Biochemist: The target is glutaredoxin from Paenibacillaceae: MTLSAKVEVFVDGSPRCEDVVRQVKELACSKCEVIVYNLNDPISIANMANKASDYGIENFPAVTINGKLVEIDKLKNVKASHS

The starting binder is a nanobody, numbered sequentially along the chain: QVQLVESGGGLVQAGGSLRLSCAASGFTVGTQSFAWYRQAPGKEREWVAAITRIEDRTRYADSVKGRFTISRDNAKNTVYLQMNSLKPEDTAVYYCNVIVLSSSGRVRFYWGQGTQVTVSA

The predicted pose of the binder on its target:
Amino acid sequence: MTLSAKVEVFVDGSPRCEDVVRQVKELACSKCEVIVYNLNDPISIANMANKASDYGIENFPAVTINGKLVEIDKLKNVKASHS
Amino acid sequence: QVQLVESGGGLVQAGGSLRLSCAASGFTVGTQSFAWYRQAPGKEREWVAAITRIEDRTRYADSVKGRFTISRDNAKNTVYLQMNSLKPEDTAVYYCNVIVLSSSGRVRFYWGQGTQVTVSA
Repeated sequence: MTLSAKVEVFVDGSPRCEDVVRQVKELACSKCEVIVYNLNDPISIANMANKASDYGIENFPAVTINGKLVEIDKLKNVKASHS
Repeated sequence: QVQLVESGGGLVQAGGSLRLSCAASGFTVGTQSFAWYRQAPGKEREWVAAITRIEDRTRYADSVKGRFTISRDNAKNTVYLQMNSLKPEDTAVYYCNVIVLSSSGRVRFYWGQGTQVTVSA
């Protein structure tokens, strides 16, 4: 009986994308699974087209939680509220 | 203009072999990652194989591992799928796919028209 969120981060390896990876890892709960898909990695590109289509991904970086696309701005809003 | 044209499909008996080709235009094959997908009637499109732009690293779906090989020939601007030991369950339209990323972060997935592979028992 494990309640965990599957957080998937889609990146191209650019500095902008690396900032998003860092933010997600800082905000993820202790039981959350964080998976980073990098276009330069063969494991990541397996089934990427179907996954992107299913999630509605049109831009990198992108973040999904349990298969649902999350607005990157909302991640910034959560971080801003802690300051 | 990015275009992908698949060829090499056909009718083959179980146990046979085919080599699919994906001829690319509008970009250089060696700069992008490619994948092969397939879709049987009434089923979801299924990923089959992938090859990275860096070091030609490959990965395969479990259902085809050991039987199929993805490769590229940069001189001919073409990606291949060598299919050996074909089974009736491999019957599908096979699609080549490339992922193109713009400097603004926009991602585009380009597909060919597909090539039919039919494996008879």

Structural biologist: All the structures and binding effects we discuss are predicted, not measured.

Biochemist: Take Arg59Tyr with Leu101Val. In the binder's CDR2, Arg59 lies against target Pro42 and Ile43, while CDR3's Leu101 meets target Asp12 and Leu39. Improvement or regression?

Structural biologist: A predicted improvement, so this becomes the parent sequence. Tyr59 keeps the same partners, Val101 trades Leu39 for target Phe60, and binder Ser33 gains a hydrogen bond to Leu39's backbone. A ring may suit the nonpolar Pro42 patch, but neither edit can claim the gain alone.

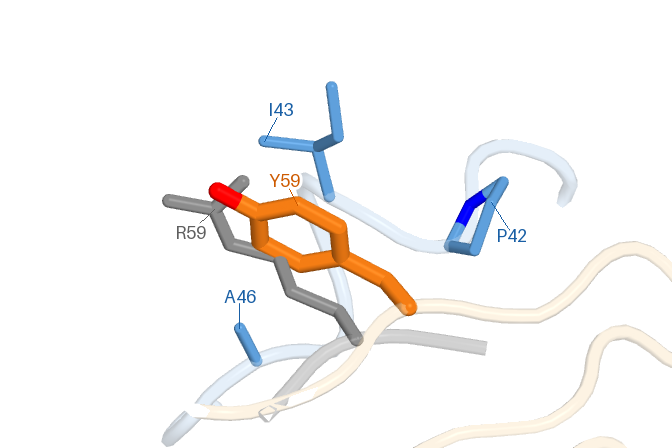
Arg59Tyr beside target Pro42, Ile43 and Ala46, with the old side chain gray, the new one orange and the target blue. Throughout, dashed lines are the polar contacts of just the one model drawn; some don't hold up in repeat predictions, and the text doesn't count them.

Biochemist: Would Val101Lys be expected to mature affinity? The valine sits against target Asp12 and Phe60.

Structural biologist: No, predicted affinity erodes sharply, and no reliable pose emerges. Lysine might seem a match for Asp12, but a long, charged chain probably fits poorly beside Phe60.

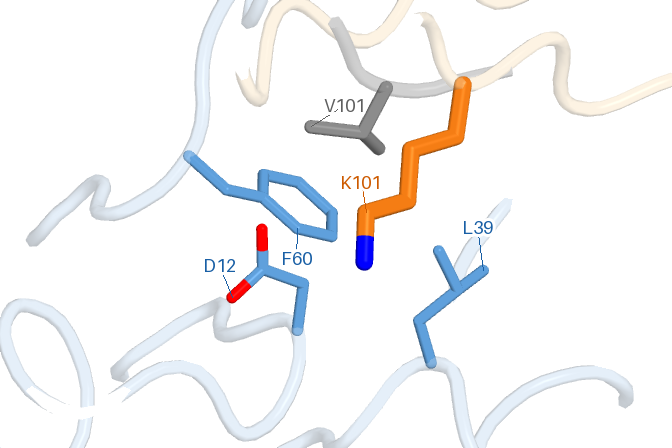
Val101Lys with target Asp12, Leu39 and Phe60.

Biochemist: CDR3's Ile99 touches target Leu39 and Met48. Is the Ile99Pro variant predicted to be stronger or weaker?

Structural biologist: Stronger in the model, and it becomes the parent sequence. Pro99 retains only Leu39, while binder Phe109 picks up packing against Met48. Proline may steady the loop or leave its neighbor more room.

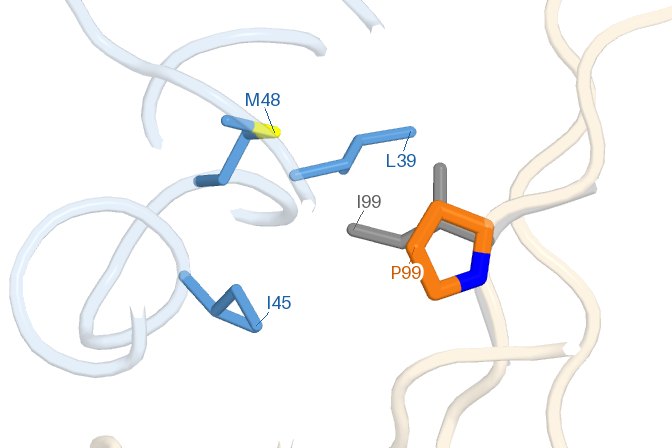
Ile99Pro with target Leu39, Ile45 and Met48.

Biochemist: Briefly, Ile54Leu, Tyr59Arg and Ser103Tyr? Ile54 rests on target Asn40, Tyr59 now covers target Pro42, Ile43 and Ala46, and Ser103 has no stable partner.

Structural biologist: Essentially no predicted effect, so the parent sequence stays. Leu54 only grazes Asn40, Arg59 gives up Ala46, and Tyr103 brushes target Arg16. These peripheral changes may each be minor, or may cancel.

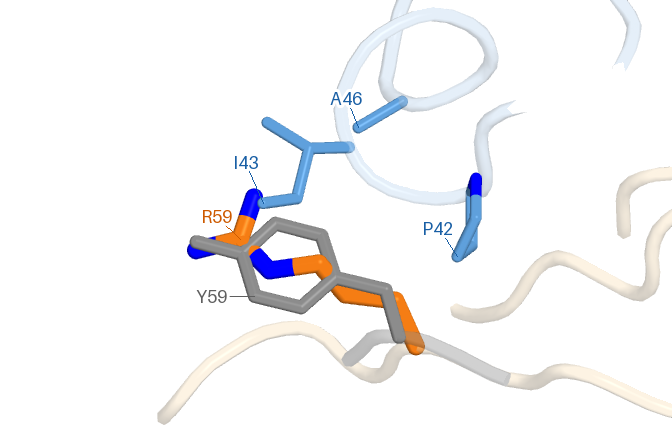
Tyr59Arg with target Pro42, Ile43 and Ala46.

Biochemist: Is a variant with Arg53Asn, Asn97Ser and Gly105His predicted to bind worse? Arg53 hydrogen-bonds to target Asn40 and the Asp12 backbone, Asn97 skims target Ala49, and Gly105 pairs backbones with target Phe60.

Structural biologist: Yes, far worse by prediction. Ser97 and His105 preserve their contacts, but Asn53 loses its hold, and binder Thr52 and Arg57 let go of target Asp41. Asparagine may be too short to anchor CDR2, though that edit isn't isolated.

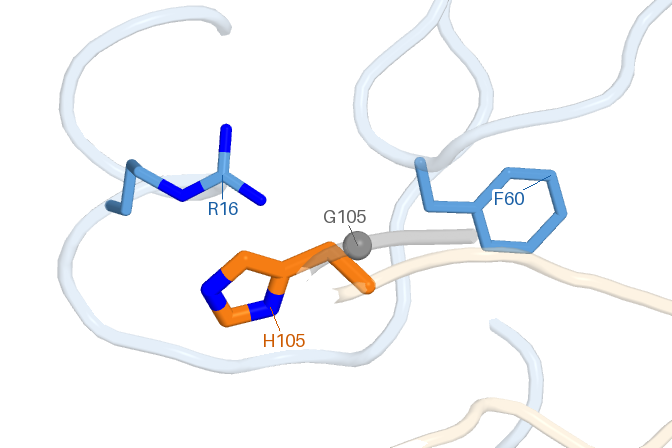
Gly105His with target Arg16 and Phe60.

Biochemist: Does predicted binding improve with Ser33Lys and Ile51Asp? CDR1's Ser33 bonds to target Leu39's backbone and touches target Ile45, which Ile51 barely reaches.

Structural biologist: No, computed binding declines steeply. Lys33 bonds to target Asn40 instead, Asp51 makes no lasting contact, and binder Tyr37 shifts its hydrogen bond from target Ala49 to Ile45. Lysine may crowd the interface, and aspartate may disturb a position that usually faces the nanobody's core.

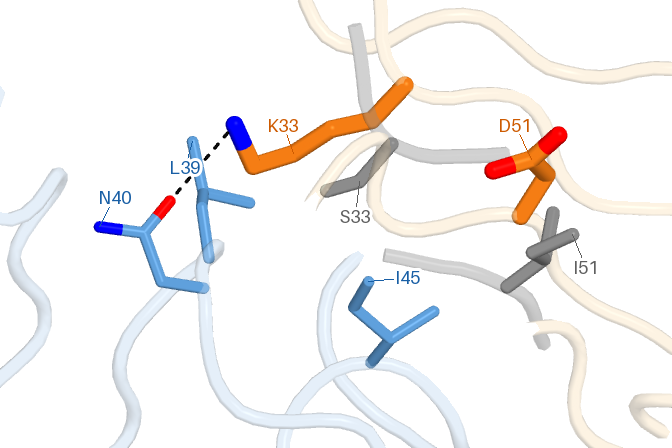
Ser33Lys and Ile51Asp with target Leu39, Asn40 and Ile45.

Biochemist: Are Tyr59Asn, Gly105Pro and Phe109Arg a step forward or back? Tyr59 covers the target's Pro42 patch, Gly105 pairs with target Phe60, and Phe109 lies on target Met48, Ala49 and Ala52.

Structural biologist: A long step back in the prediction, with no trustworthy pose. Proline lacks a backbone amide hydrogen, and the other edits put polar groups on nonpolar surfaces. Any of these could be responsible.

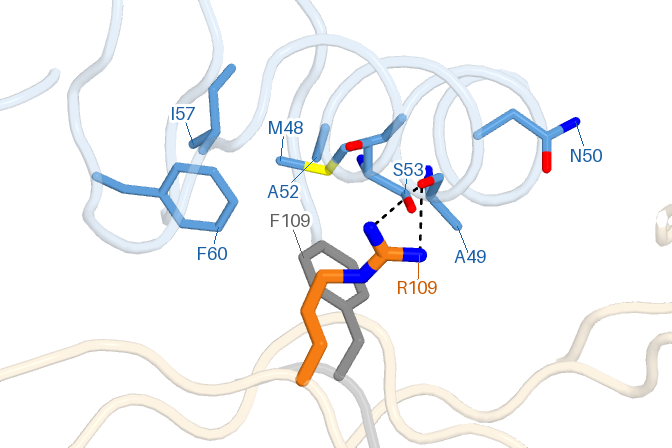
Phe109Arg with target Met48, Ala49, Ala52 and nearby residues.

Biochemist: Would Ile51Asp, Thr52Met and Arg53His raise predicted affinity? Ile51 grazes target Ile45, Thr52 nestles against target Asn40, Asp41 and Pro42, and Arg53 bonds to target Asp12 and Asn40.

Structural biologist: No, modelled affinity falls a long way. Asp51 and His53 have no steady partners, Met52 shifts to Pro42 and Ile45, and binder Ser33 and Tyr37 lose backbone hydrogen bonds to the target. CDR2's close fit is probably disrupted.

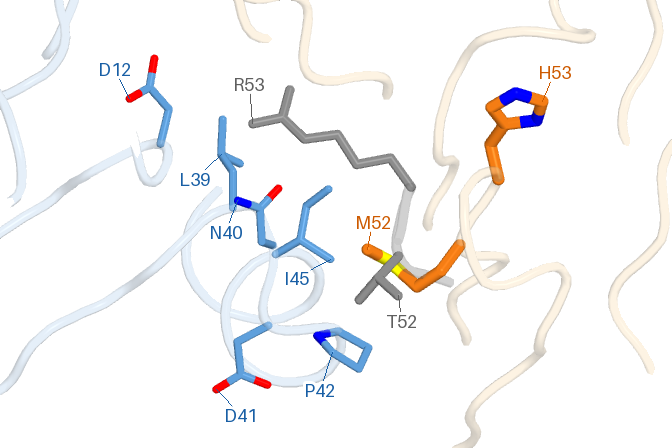
Thr52Met and Arg53His with target Asp12, Asn40, Asp41, Pro42 and Ile45.

Biochemist: Is modelled binding stronger or weaker with Ile51Arg, Tyr59Leu and Val101Leu? The old residues meet the target at Ile45, lightly, at the Pro42 patch, and at Asp12 and Phe60, respectively.

Structural biologist: It is predicted to be much weaker. Arg51 still skims Ile45, Leu59 loses target Ala46, and Leu101 adds target Leu39. Such modest shifts don't explain the drop; a charge at position 51 may strain the binder itself.

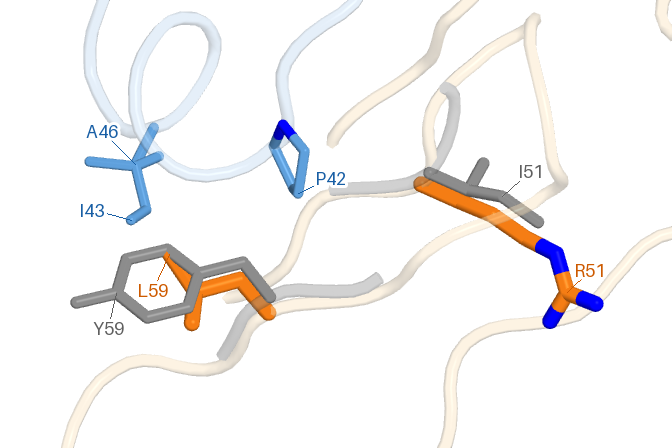
Tyr59Leu and Ile51Arg with target Pro42, Ile43 and Ala46.

Biochemist: What about Arg53Leu, Val107Ile and Phe109Val? Arg53 holds target Asp12 and Asn40. Val107 pairs backbones with target Glu58 and also touches Asn59 and Phe60, while Phe109 covers the target's Met48 patch.

Structural biologist: They badly impair predicted binding, and the pose changes. Leu53 is disengaged, Ile107 lands on target Ile43 and Ala46, and Val109 on target Pro42. Losing both a polar anchor and an aromatic one plausibly unseats the binder.

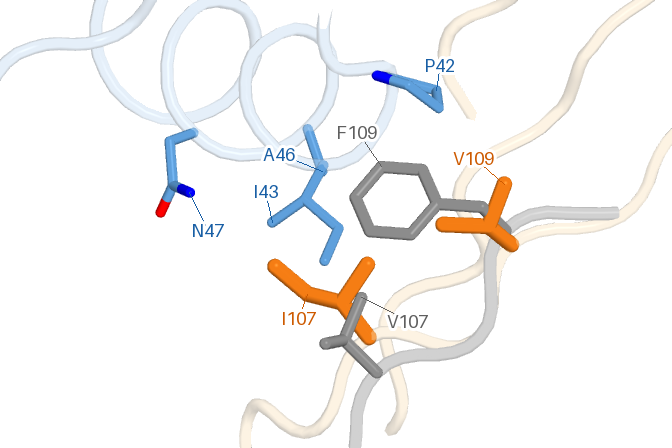
Val107Ile and Phe109Val with target Pro42, Ile43, Ala46 and Asn47, the old binder overlaid on the new pose.

Biochemist: Arg57 forms a salt bridge with target Asp41 and touches target Pro42. Is computed binding worse with Arg57Thr, plus the reversions Tyr59Arg at the Pro42 patch and Val101Leu beside target Asp12 and Phe60?

Structural biologist: Yes, it is expected to be much worse. Thr57 keeps Pro42 but cannot form the salt bridge, Arg59 loses target Ala46, and Leu101 adds target Leu39. The missing charge pair may matter, though the reversions confound it.

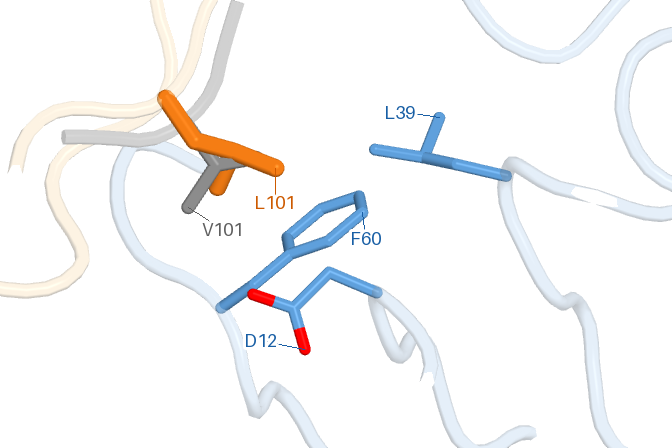
Val101Leu with target Asp12, Leu39 and Phe60.

Biochemist: Do Ala35Gly, Pro99Ile and Gly105Phe improve modelled binding? Ala35 just reaches target Ile45, Pro99 touches target Leu39, and Gly105 bonds to target Phe60.

Structural biologist: No, predicted binding drops heavily. Gly35 loses contact, Ile99 adds target Ile45 and Met48, and Phe105 keeps its bond while reaching target Arg16. However, binder Val101 comes away from target Asp12 and Phe60, suggesting that the added bulk displaces CDR3.

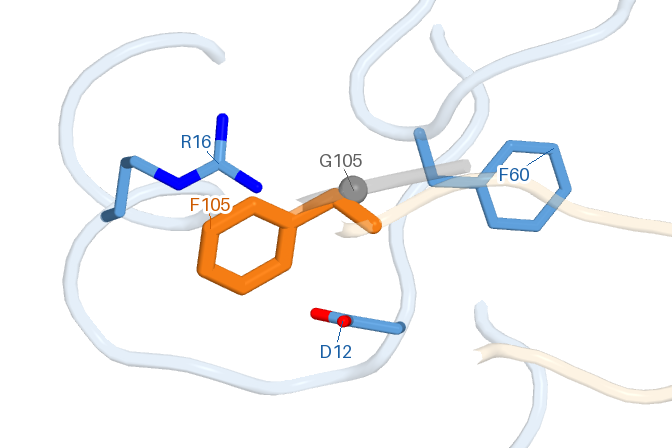
Gly105Phe with target Asp12, Arg16 and Phe60.

Biochemist: Thr58 hardly touches target Pro42. Is Thr58Leu an improvement or a regression?

Structural biologist: Neither; it is predicted to be on par, and the parent sequence stands. Leu58 is just as marginal, so this side chain probably contributes little.

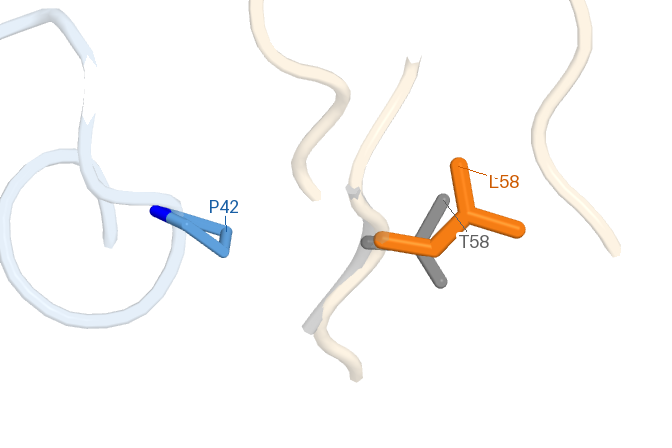
Thr58Leu with target Pro42.

Biochemist: Would Ile54Val, where the isoleucine leans on target Asn40, be expected to mature affinity?

Structural biologist: No, computed affinity stays flat, so it isn't kept. Valine only brushes Asn40, as leucine does, suggesting that this packing is dispensable.

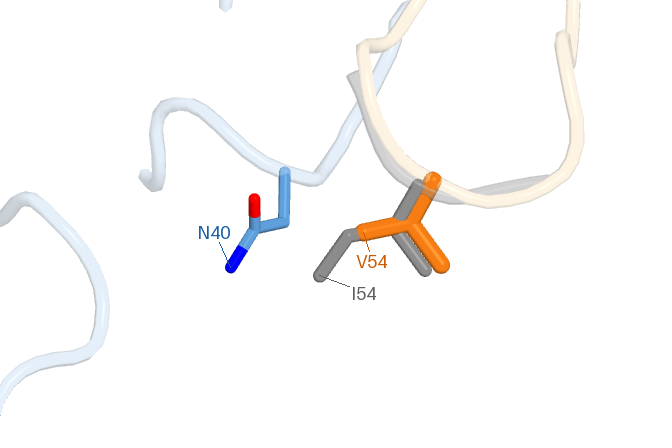
Ile54Val with target Asn40.

Biochemist: Is predicted binding stronger or weaker with Ala35Pro, Tyr59Trp and Arg106Lys? Ala35 skims target Ile45, Tyr59 covers the Pro42 patch, and Arg106 grazes target Glu58 and Asn59.

Structural biologist: Far weaker in the model. Pro35 presses on Ile45, Trp59 loses target Ala46, and Lys106 changes little. Proline may distort the binder's strand, which these contacts wouldn't reveal.

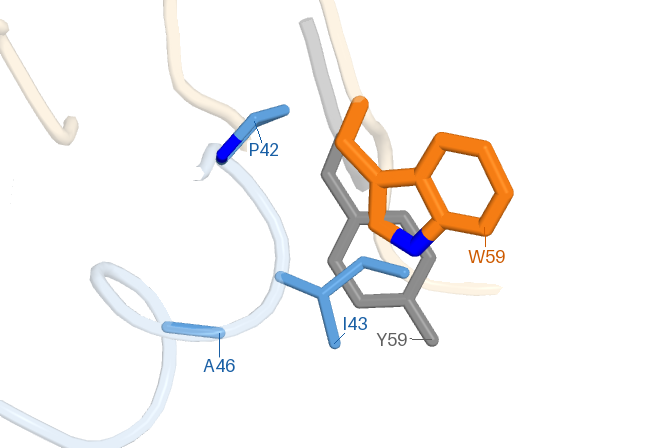
Tyr59Trp with target Pro42, Ile43 and Ala46.

Biochemist: What do Ala50Arg and Tyr59Ala do? Ala50 sits on target Ile45, and Tyr59 on target Pro42, Ile43 and Ala46.

Structural biologist: They impair predicted binding. Arg50 gains a hydrogen bond to Ile45's backbone, but Ala59 misses Ala46, binder Ser33 leaves Ile45, and binder Arg57 loses its salt bridge. Arginine may be too large for this snug site.

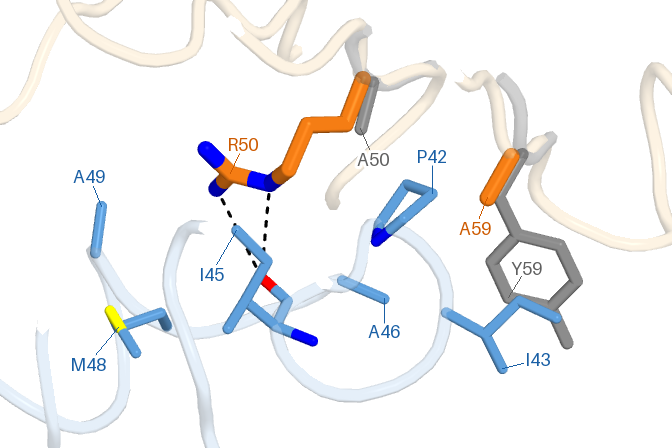
Ala50Arg and Tyr59Ala with target Pro42, Ile43, Ile45 and Ala46.

Biochemist: Thr52 fits against target Asn40, Asp41 and Pro42. Is Thr52Ala expected to bind worse when combined with Tyr59Arg at the Pro42 patch and Val101Leu by target Asp12 and Phe60?

Structural biologist: Yes, the prediction is worse. Ala52 retains only Pro42, and the reversions again lose target Ala46 and add target Leu39. Alanine probably underfills the site, although the reversions may share the blame.

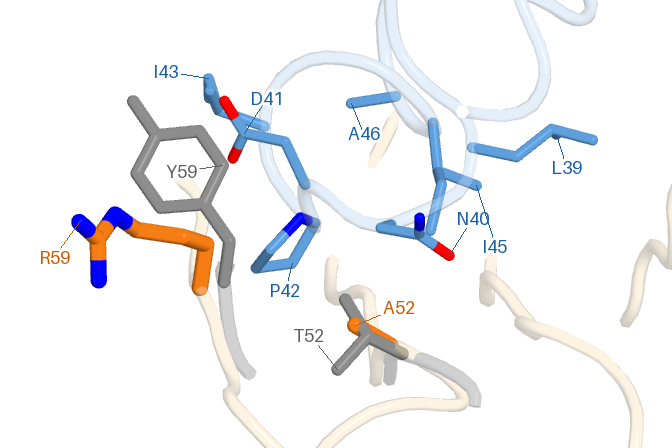
Thr52Ala and Tyr59Arg with target Asn40, Asp41, Pro42, Ile43 and Ala46.

Biochemist: Does Phe109Tyr improve predicted binding? That ring rests on target Met48, Ala49 and Ala52.

Structural biologist: No, modelled binding declines. Tyrosine keeps those partners, but binder Ser33 loses target Ile45 and binder Arg57 loses its salt bridge. The hydroxyl may sit poorly in this nonpolar patch and nudge the whole binder.

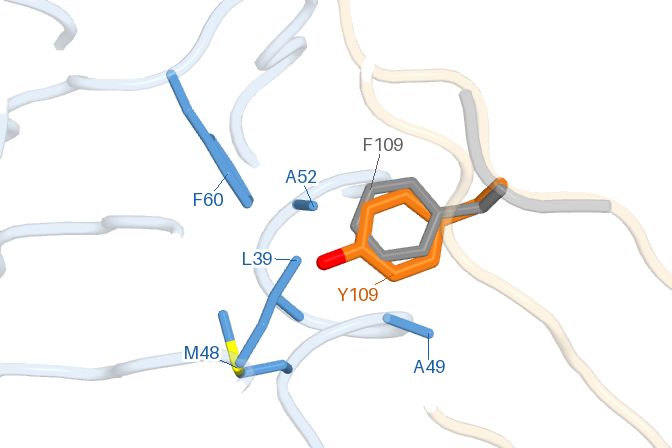
Phe109Tyr with target Leu39, Met48, Ala49, Ala52 and Phe60.

Biochemist: Improvement or regression for Gln32His, Ala35Thr and Thr58Leu? Gln32 has no steady partner, while Ala35 and Thr58 lightly touch target Ile45 and Pro42, respectively.

Structural biologist: A predicted improvement, and all three are carried forward. Thr35 hydrogen-bonds to Ile45's backbone and packs against target Ala46, which binder Tyr37 and Ala50 now engage too. His32 makes no stable contact and Leu58 is neutral alone, so threonine's small polar side chain is the likeliest cause, though it isn't isolated.

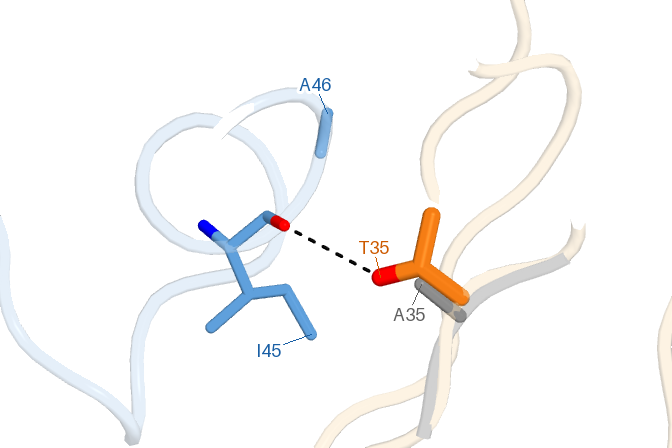
Ala35Thr with target Ile45 and Ala46.

Biochemist: Which design is best overall?

Structural biologist: That variant, which is predicted to bind far better than the start, with a confidently modelled interface. It carries Gln32His, Ala35Thr, Thr58Leu, Arg59Tyr, Ile99Pro and Leu101Val: QVQLVESGGGLVQAGGSLRLSCAASGFTVGTHSFTWYRQAPGKEREWVAAITRIEDRLYYADSVKGRFTISRDNAKNTVYLQMNSLKPEDTAVYYCNVPVVSSSGRVRFYWGQGTQVTVSA

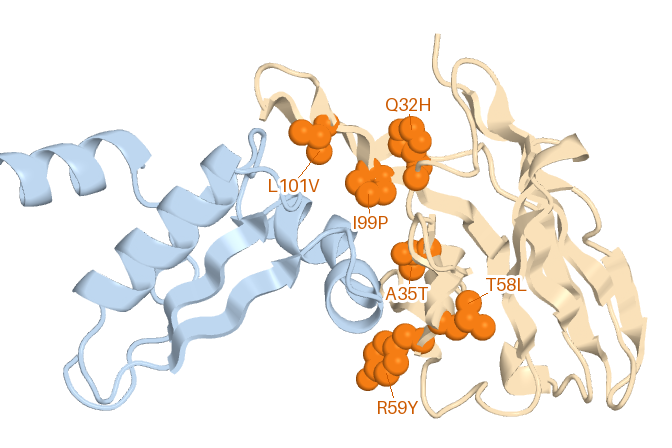
The final complex, with the target pale blue, the binder pale orange and side chains that differ from the start as orange spheres.

Biochemist: So what does this target want from a binder?

Structural biologist: The predictions favor a close fit along the target's helical stretch from Pro42 to Ala52. On the binder, that means small side chains at 33, 35 and 50, with Ser33 and Thr35 bonding to target backbone, plus nonpolar cover from Tyr59 and Phe109. Framework Tyr37, Arg45, Trp47 and Trp111 also grip this stretch, though no variant changes them.

At the target's Asp12, Asn40 and Asp41, the models favor compact Thr52 and the long reach of Arg53 and Arg57. In CDR3 they favor Pro99 on target Leu39, Val101 on target Phe60, and backbone pairing through Gly105 and Val107. Binder positions 54 and 58 appear tolerant.

The clearest things to avoid are lysine at 101 and tyrosine at 109. Combined edits also argue against charge at 51, bulk at 33 or 50, proline at 35 or 105, and removing the CDR2 arginines at 53 and 57.